# Point mutations in a minibinder against an archaeal PPC domain-containing protein

The starting design is a 71-residue minibinder that rests two helices against a PPC domain-containing protein from Archaea.

Target sequence: MISDIEKNYIVVKLEKGDDVGESISQVLDDYGIFSGLIEYGIGMIRDLEVGYWNGKEYEKAKLQMPGEVVSFHGTISSNEPRLHIHTSVAISDHSVKGGHFFSGTADPLMEIHILRLEEVVLKRELNPNSGLKELTFD

Starting binder sequence: QRELTKAEANALIDRLNDELAEARRRYYASGSEEDLREAESVKEQLKAAMRQYAPARLRYVRDLKLGRPPQ

The two are predicted to dock like this:
């Protein structure tokens, strides 16, 4: 994994075999990012685990083969869960599958763009009405 | 040393961003190892400043001074 910075914009290149979630977390630590936006991601991701919220739990699906990333976006919060990312990938027949991102591995690469927020503090708090850890502001 | 205010920390980060851009321009013009090392040094200073003075960190320190537990 390699990364660079211009002001509050961080460009990240994940290399083959880099864990997507762990690599993003390392970038957050390297650049002191407590609140931010995943502006977009492109490339390919294998062993993708995504979820669909059914009102009580996430129904998970796994996509073993590398998929072409069509969307990869989210928020970065100062408390757990730090990452809230939705993604979609095109598979070999060009059908698109996606959902709430849980895990995946870059193969052969991903390029991710992150915006560091300096003033707005993003938080996650359980809302018992939804059963979800919802975005709040500090 | 005293902690910087949010405004002072952002001004420091802005200055280091400008210095990094200038150091990169010198490296791209010269190709020299000295200019590369200078650009890398400024980049590491910027990363350290961002890590130390992130807005959430400044708020966290303020909350501790007010007797509020960190979240």
């Amino acid at each position: 994994m390699i990364s660079d910075i211009e002001k509050n914009y961080i460009v990240v290149k994940l290399e083959k075999g880099d864990d997507v979630g762990e690599s993003i977390s390392q970038v957050l630590d390297d650049y002191g990012i407590f609140s931010g936006l995943i502006e977009y991601g492109i490339g390919m991701i294998r062993d993708l685990e995504v979820g669909y919220w059914n009102g009580k739990e996430y129904e998970k699906a796994k996509l073993q083969m590398p998929g072409e990333v069509v969307s990869f976006h989210g928020t970065i919060s100062s408390n757990e869960p730090r990452l809230h990312i939705h993604t979609s990938v095109a598979i070999s027949d060009h059908s698109v599958k996606g959902g709430h991102f849980f895990s995946g591995t870059a193969d052969p690469l991903m390029e991710i763009h992150i915006l560091r927020l300096e003033e707005v503090v993003l938080k996650r708090e359980l809302n018992p009405n939804s059963g979800l850890k919802e975005l709040t502001f500090d | 040393q005293r902690e910087l205010t949010k405004a002072e920390a952002n001004a420091l980060i802005d200055r280091l961003n400008d210095e990094l851009a200038e150091a990169r321009r010198r490296y791209y013009a010269s190709g020299s190892e000295e200019d590369l090392r200078e650009a890398e040094s400024v980049k590491e200073q910027l990363k350290a400043a961002m890590r130390q003075y992130a807005p959430a960190r400044l708020r966290y320190v303020r909350d501790l001074k007010l007797g509020r537990p960190p979240q």

On the binder's first helix, Lys6 and Arg24 form salt bridges with target Glu119 and Asp4, respectively. The second helix runs from the target strand containing Ser3, Asp4 and Ile5, across Asp30 and Tyr31 in a target helix, to the loop residues Phe34 and Asp138.

All structures and binding outcomes described here are computational predictions, and none has been measured. Each mutant is compared with its parent, the best design up to that point, which is replaced only when a mutant ranks better.

## 1. K47M

K47M, in the second helix, ranks worse than the starting design. Binder Lys47 lies against target Asp30 and Tyr31, whereas the mutant cannot be placed confidently on the target. Methionine keeps a long, flexible chain but has no charge, which suggests that a positive group is useful beside the acidic Asp30. Lysine stays.

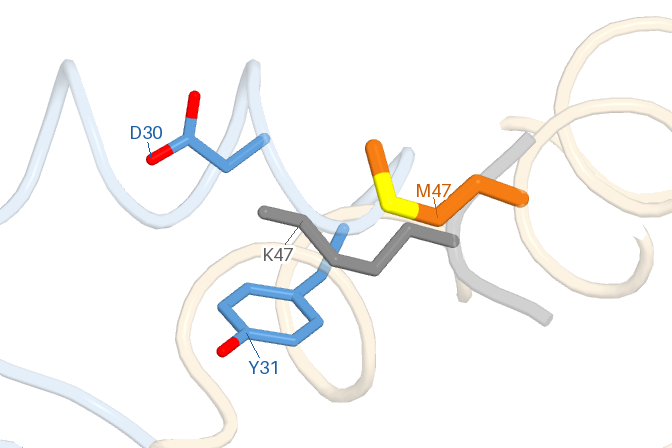
K47M laid onto the parent's pose, with the old side chain in gray, the new one in orange, and target Asp30 and Tyr31 in blue. Throughout, dashed lines are the polar contacts of just the one model drawn; the text follows the consensus of the predictions, so the two can differ.

## 2. R57T

R57T is predicted to bind far more tightly and becomes the parent. Arg57, on the binder's second helix, leans on target Phe34, while threonine only grazes the ring. Elsewhere, binder Asn10 gains a hydrogen bond to target Glu119. A compact, neutral residue may let the helices settle more comfortably than a long, charged one does beside this aromatic surface.

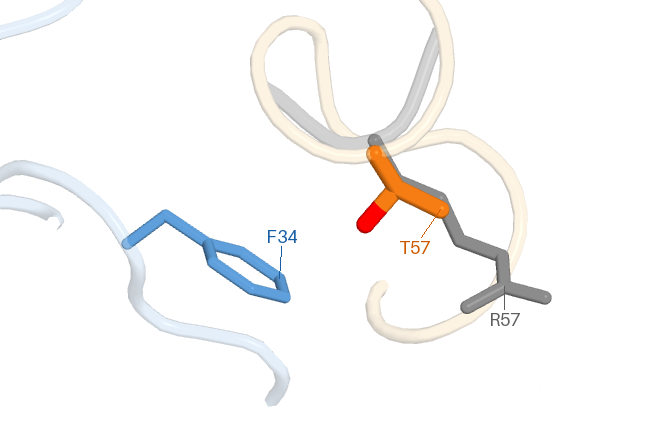
The R57T mutation beside target Phe34.

## 3. P55H

P55H comes out ahead in the prediction, making P55H+R57T the parent. Binder Pro55 contacts target Glu118 and Glu119, but histidine has no consistent partner. Binder Lys43, Met50 and Tyr53 gain packing against target Asp4, Tyr31 and Phe34, respectively, although hydrogen bonds are lost from Asn10 to target Glu119 and from the Met50 backbone to target Arg116. The benefit is probably indirect: proline constrains the backbone and cannot donate a helical hydrogen bond, so replacing it may relax the second helix.

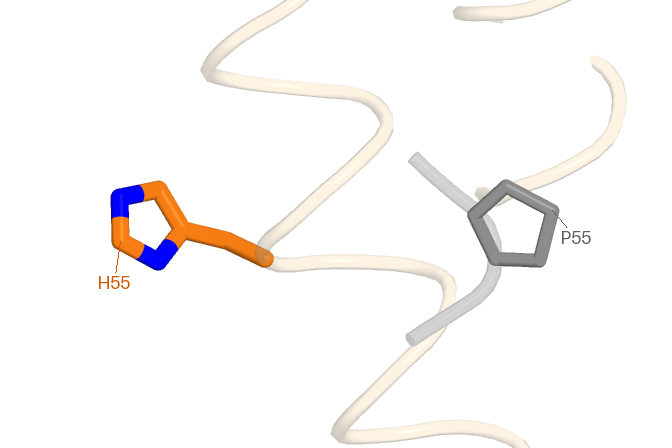
P55H, with the earlier binder laid onto the new pose and no target residue near enough to be drawn.

## 4. M50L

With M50L, the design ranks far worse, and the mutation is dropped. Binder Met50 reaches from the second helix to target Ile5, Tyr31 and Arg116; with leucine, no reliable binding arrangement emerges. Both residues are hydrophobic, so shape is the likelier explanation. The shorter, branched leucine may be unable to follow methionine's path between these side chains.

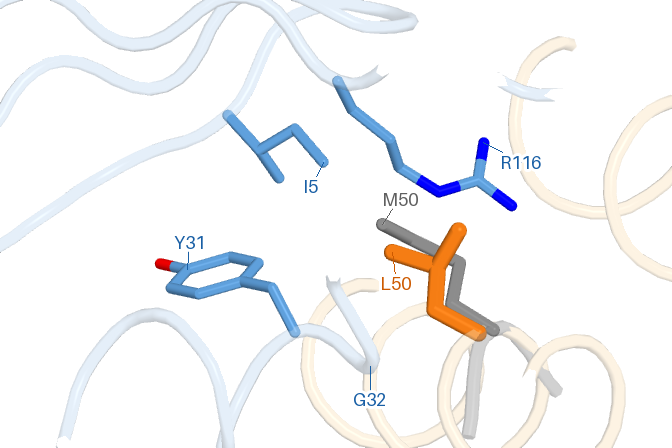
M50L superimposed on the parent's pose, among target Ile5, Tyr31, Gly32 and Arg116.

## 5. R24P

R24P is predicted to be very harmful and is not kept. Binder Arg24 forms a salt bridge with target Asp4 and a hydrogen bond to the backbone of Ile5. Proline can supply neither and may also distort the first helix. The mutant's placement is uncertain, and the two effects cannot be separated here.

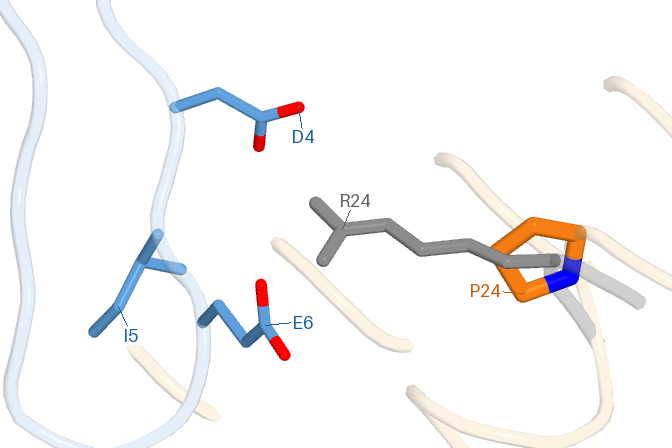
R24P laid onto the parent's pose, next to target Asp4, Ile5 and Glu6.

## 6. N17L

The N17L mutant falls far behind the parent in the prediction. Asn17, on the binder's first helix, only brushes target Lys7, and leucine makes no lasting contact. The binder nevertheless shifts, and its Tyr53 loses contact with target Phe34. That displacement may matter more than the small local loss. The parent is unchanged.

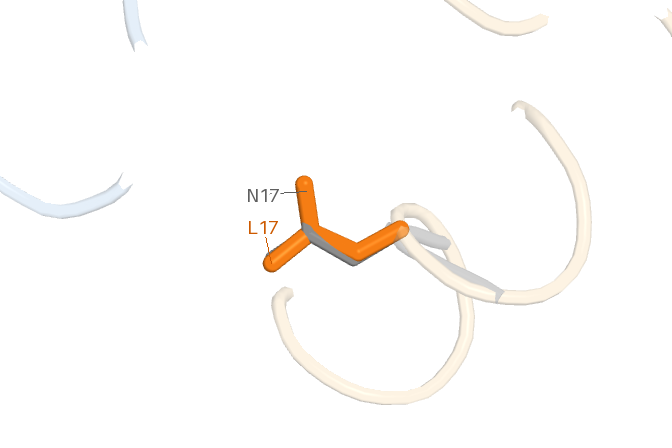
N17L, with the earlier binder laid onto the new pose and no target residue close enough to appear.

## 7. N17Q

N17Q is predicted to bind far more weakly, so asparagine remains. Glutamine preserves the amide and adds one methylene group, yet the complex is no longer modelled with confidence. The marginal contact between binder Asn17 and target Lys7 does not explain so large an effect. Taken with N17L, the result suggests that polarity alone is insufficient here.

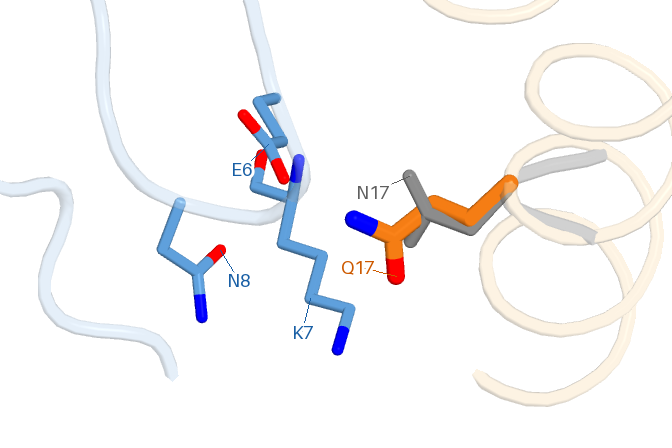
N17Q placed on the parent's pose, near target Glu6, Lys7 and Asn8.

## 8. R24N

R24N ranks far worse and is set aside. Asparagine keeps neither of arginine's links to target Asp4 and Ile5. The losses extend to the second helix, where binder Lys43 gives up its hydrogen bond to the target Ser3 backbone and its packing against Asp4, and binder Lys47 leaves target Asp30. Since both replacements at position 24 fare badly, arginine's reach and charge probably help to anchor this end of the interface.

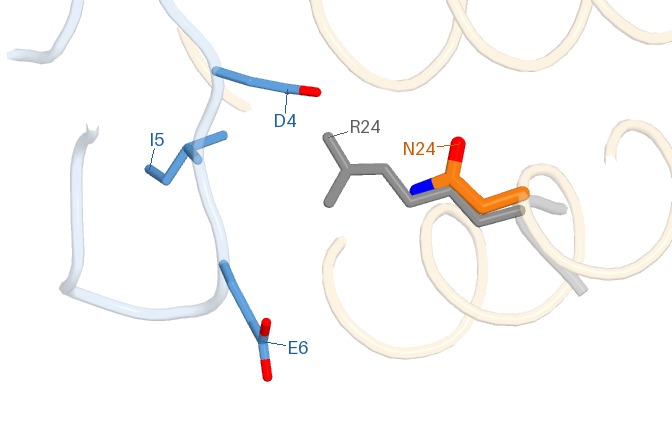
The R24N mutation with target Asp4, Ile5 and Glu6.

## 9. Y53R

Y53R comes out behind in the prediction and is not carried forward. On the second helix, binder Tyr53 rests against target Phe34 and Glu118 and hydrogen-bonds to Glu119 and the Glu118 backbone. Arginine instead brings a positive charge close to target Arg116, a plausible source of repulsion. Binder Val61 gains contact with target Val121, but Arg24 loses its hydrogen bond to target Ile5, and Met50 its packing against target Arg116.

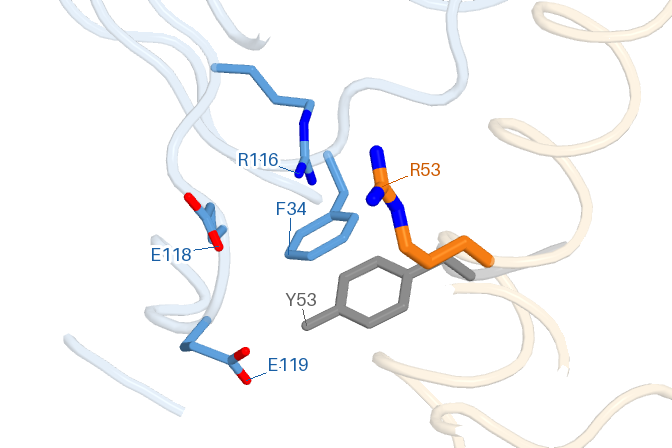
Y53R among target Phe34, Arg116, Glu118 and Glu119.

## 10. K6L

Weaker binding is predicted for K6L, so the parent stands. Binder Lys6, early in the first helix, pairs with target Glu119, whereas leucine finds no stable contact. The hydrogen bond from binder Tyr53 to the same glutamate also disappears, suggesting that the salt bridge helps to position this acidic side chain.

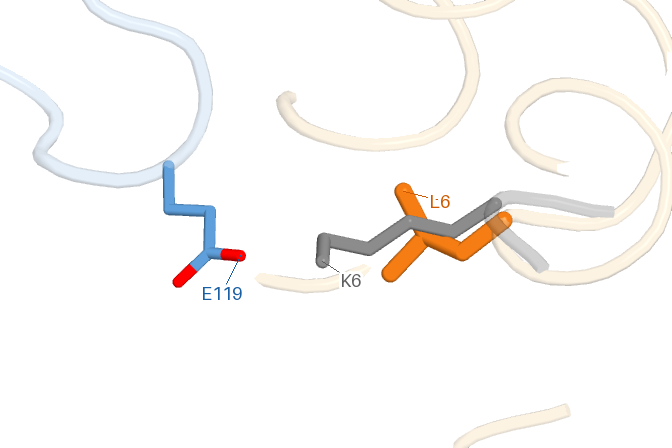
The K6L mutation near target Glu119.

## 11. K6F

K6F ranks worse, and lysine is again retained. Like leucine, phenylalanine fails to engage the target, and target Glu119 loses both its salt bridge and its hydrogen bond with binder Tyr53. Hydrophobic bulk, whether aliphatic or aromatic, appears to be no substitute for a complementary charge.

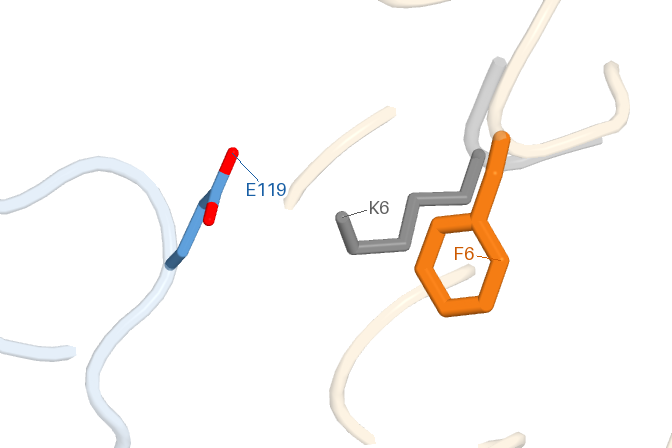
The K6F mutation near target Glu119.

## 12. L58N

L58N is predicted to be strongly harmful and is discarded. Leu58, on the binder's second helix, nestles against target Phe34 and Val121, while the mutant has no dependable placement. A polar amide is probably a poor cover for this nonpolar patch, where it would shed water without gaining hydrogen bonds from either side chain.

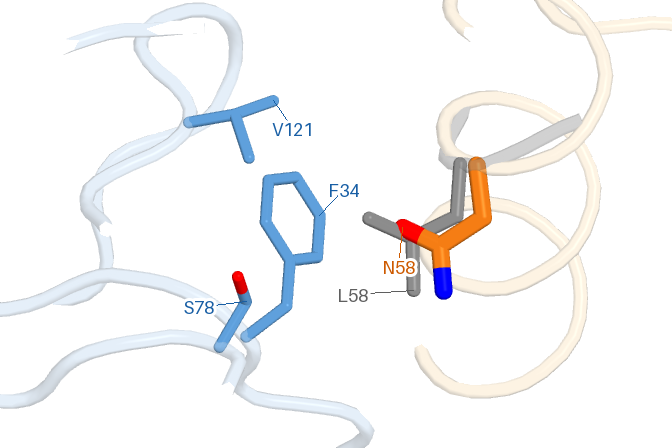
L58N overlaid on the parent's pose, with target Phe34, Ser78 and Val121.

## 13. Y53Q

Y53Q ranks better, and the parent becomes Y53Q+P55H+R57T. Glutamine trades tyrosine's contacts with target Phe34, Glu118 and Glu119 for a hydrogen bond to target Arg116. Binder Met50 also regains its backbone hydrogen bond to Arg116, while losing contact with target Tyr31. A neutral amide can accept a hydrogen bond from arginine without the repulsion inferred for Y53R, and this seems to outweigh the ring's broader contact.

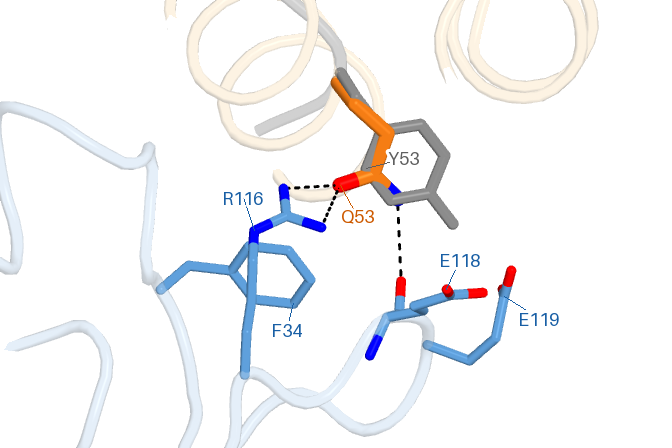
Y53Q among target Phe34, Arg116, Glu118 and Glu119.

## 14. I13V

I13V is predicted to be helpful and is added to the parent. Binder Ile13, in the first helix, makes only glancing contact with target Arg116, and valine is similarly marginal against target Glu118. The side chain stays hydrophobic and branched while losing one carbon. These contacts do not account for the improvement.

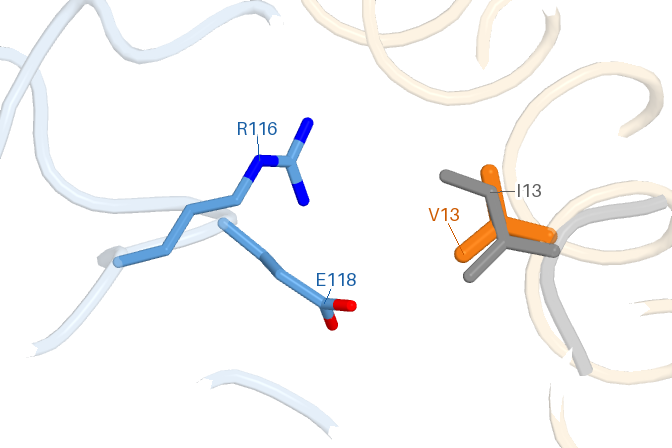
The I13V mutation beside target Arg116 and Glu118.

## 15. K43Y

The K43Y mutant is predicted to bind more weakly and is not adopted. From the second helix, binder Lys43 hydrogen-bonds to the backbone of target Ser3 and lies along Asp4, forming a salt bridge with it. Tyrosine instead contacts target Ile5 and Tyr31, hydrogen-bonding to the latter, while binder Lys47 loses contact with target Asp30. The new interactions apparently do not repay the loss of the charge pair and backbone bond.

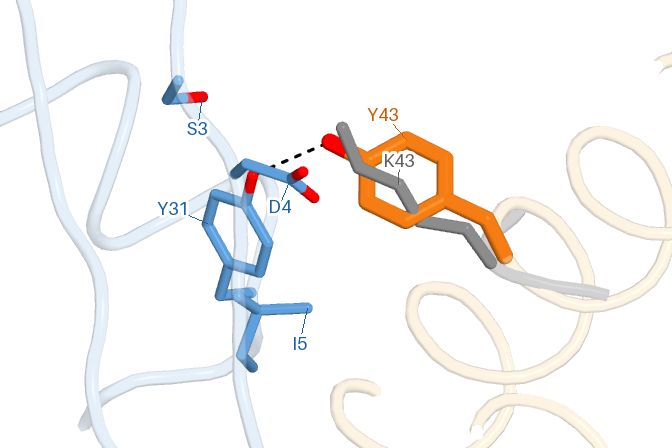
K43Y with target Ser3, Asp4, Ile5 and Tyr31.

## 16. Q53K

Q53K ranks far worse than the parent, so glutamine stays. Lysine lies against target Glu118 and forms a salt bridge with it, but replaces glutamine's hydrogen bond to target Arg116 with a close approach of like charges. Together with Y53R, this suggests that Arg116 matters more to binder position 53 than the neighbouring glutamates do.

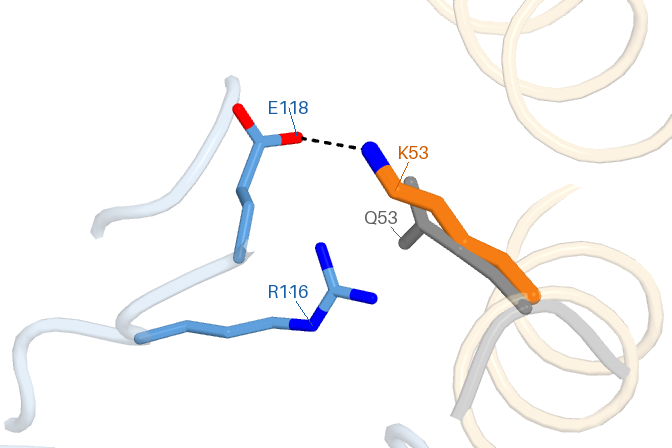
The Q53K mutation beside target Arg116 and Glu118.

## The final design and what the target favors

The best design overall is I13V+Y53Q+P55H+R57T, which ranks far better than the start and has a confidently predicted interface.

Final binder sequence: QRELTKAEANALVDRLNDELAEARRRYYASGSEEDLREAESVKEQLKAAMRQQAHATLRYVRDLKLGRPPQ

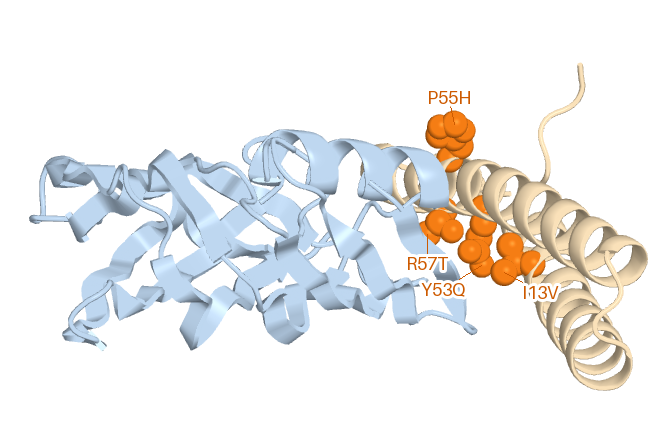
The whole final complex, with the target in pale blue, the binder in pale orange and the side chains that differ from the start as orange spheres.

The predictions favor long, positively charged binder side chains at particular acidic sites: Arg24 and Lys43 at target Asp4 and the adjacent backbone, Lys47 beside target Asp30, and Lys6 at target Glu119. They also favor well-fitted nonpolar residues, with flexible Met50 against target Ile5 and Arg116, and Leu58 against target Phe34 and Val121. Binder Arg51, Ala54, Val61 and Lys65 extend the interface, and Asp14 sits near the like-charged target Glu118, but none of these five positions is tested.

Along the binder's second helix, the preferred choices are a neutral hydrogen-bond acceptor at position 53 facing target Arg116, histidine over proline at 55, and compact threonine over arginine at 57. On the first helix, Val13 and Asn17 are preferred for reasons the contacts leave unclear. The predictions argue against placing a positive charge at position 53, removing the charge at 6, 24, 43 or 47, making position 58 polar, or assuming that a conservative exchange at 17 or 50 is harmless.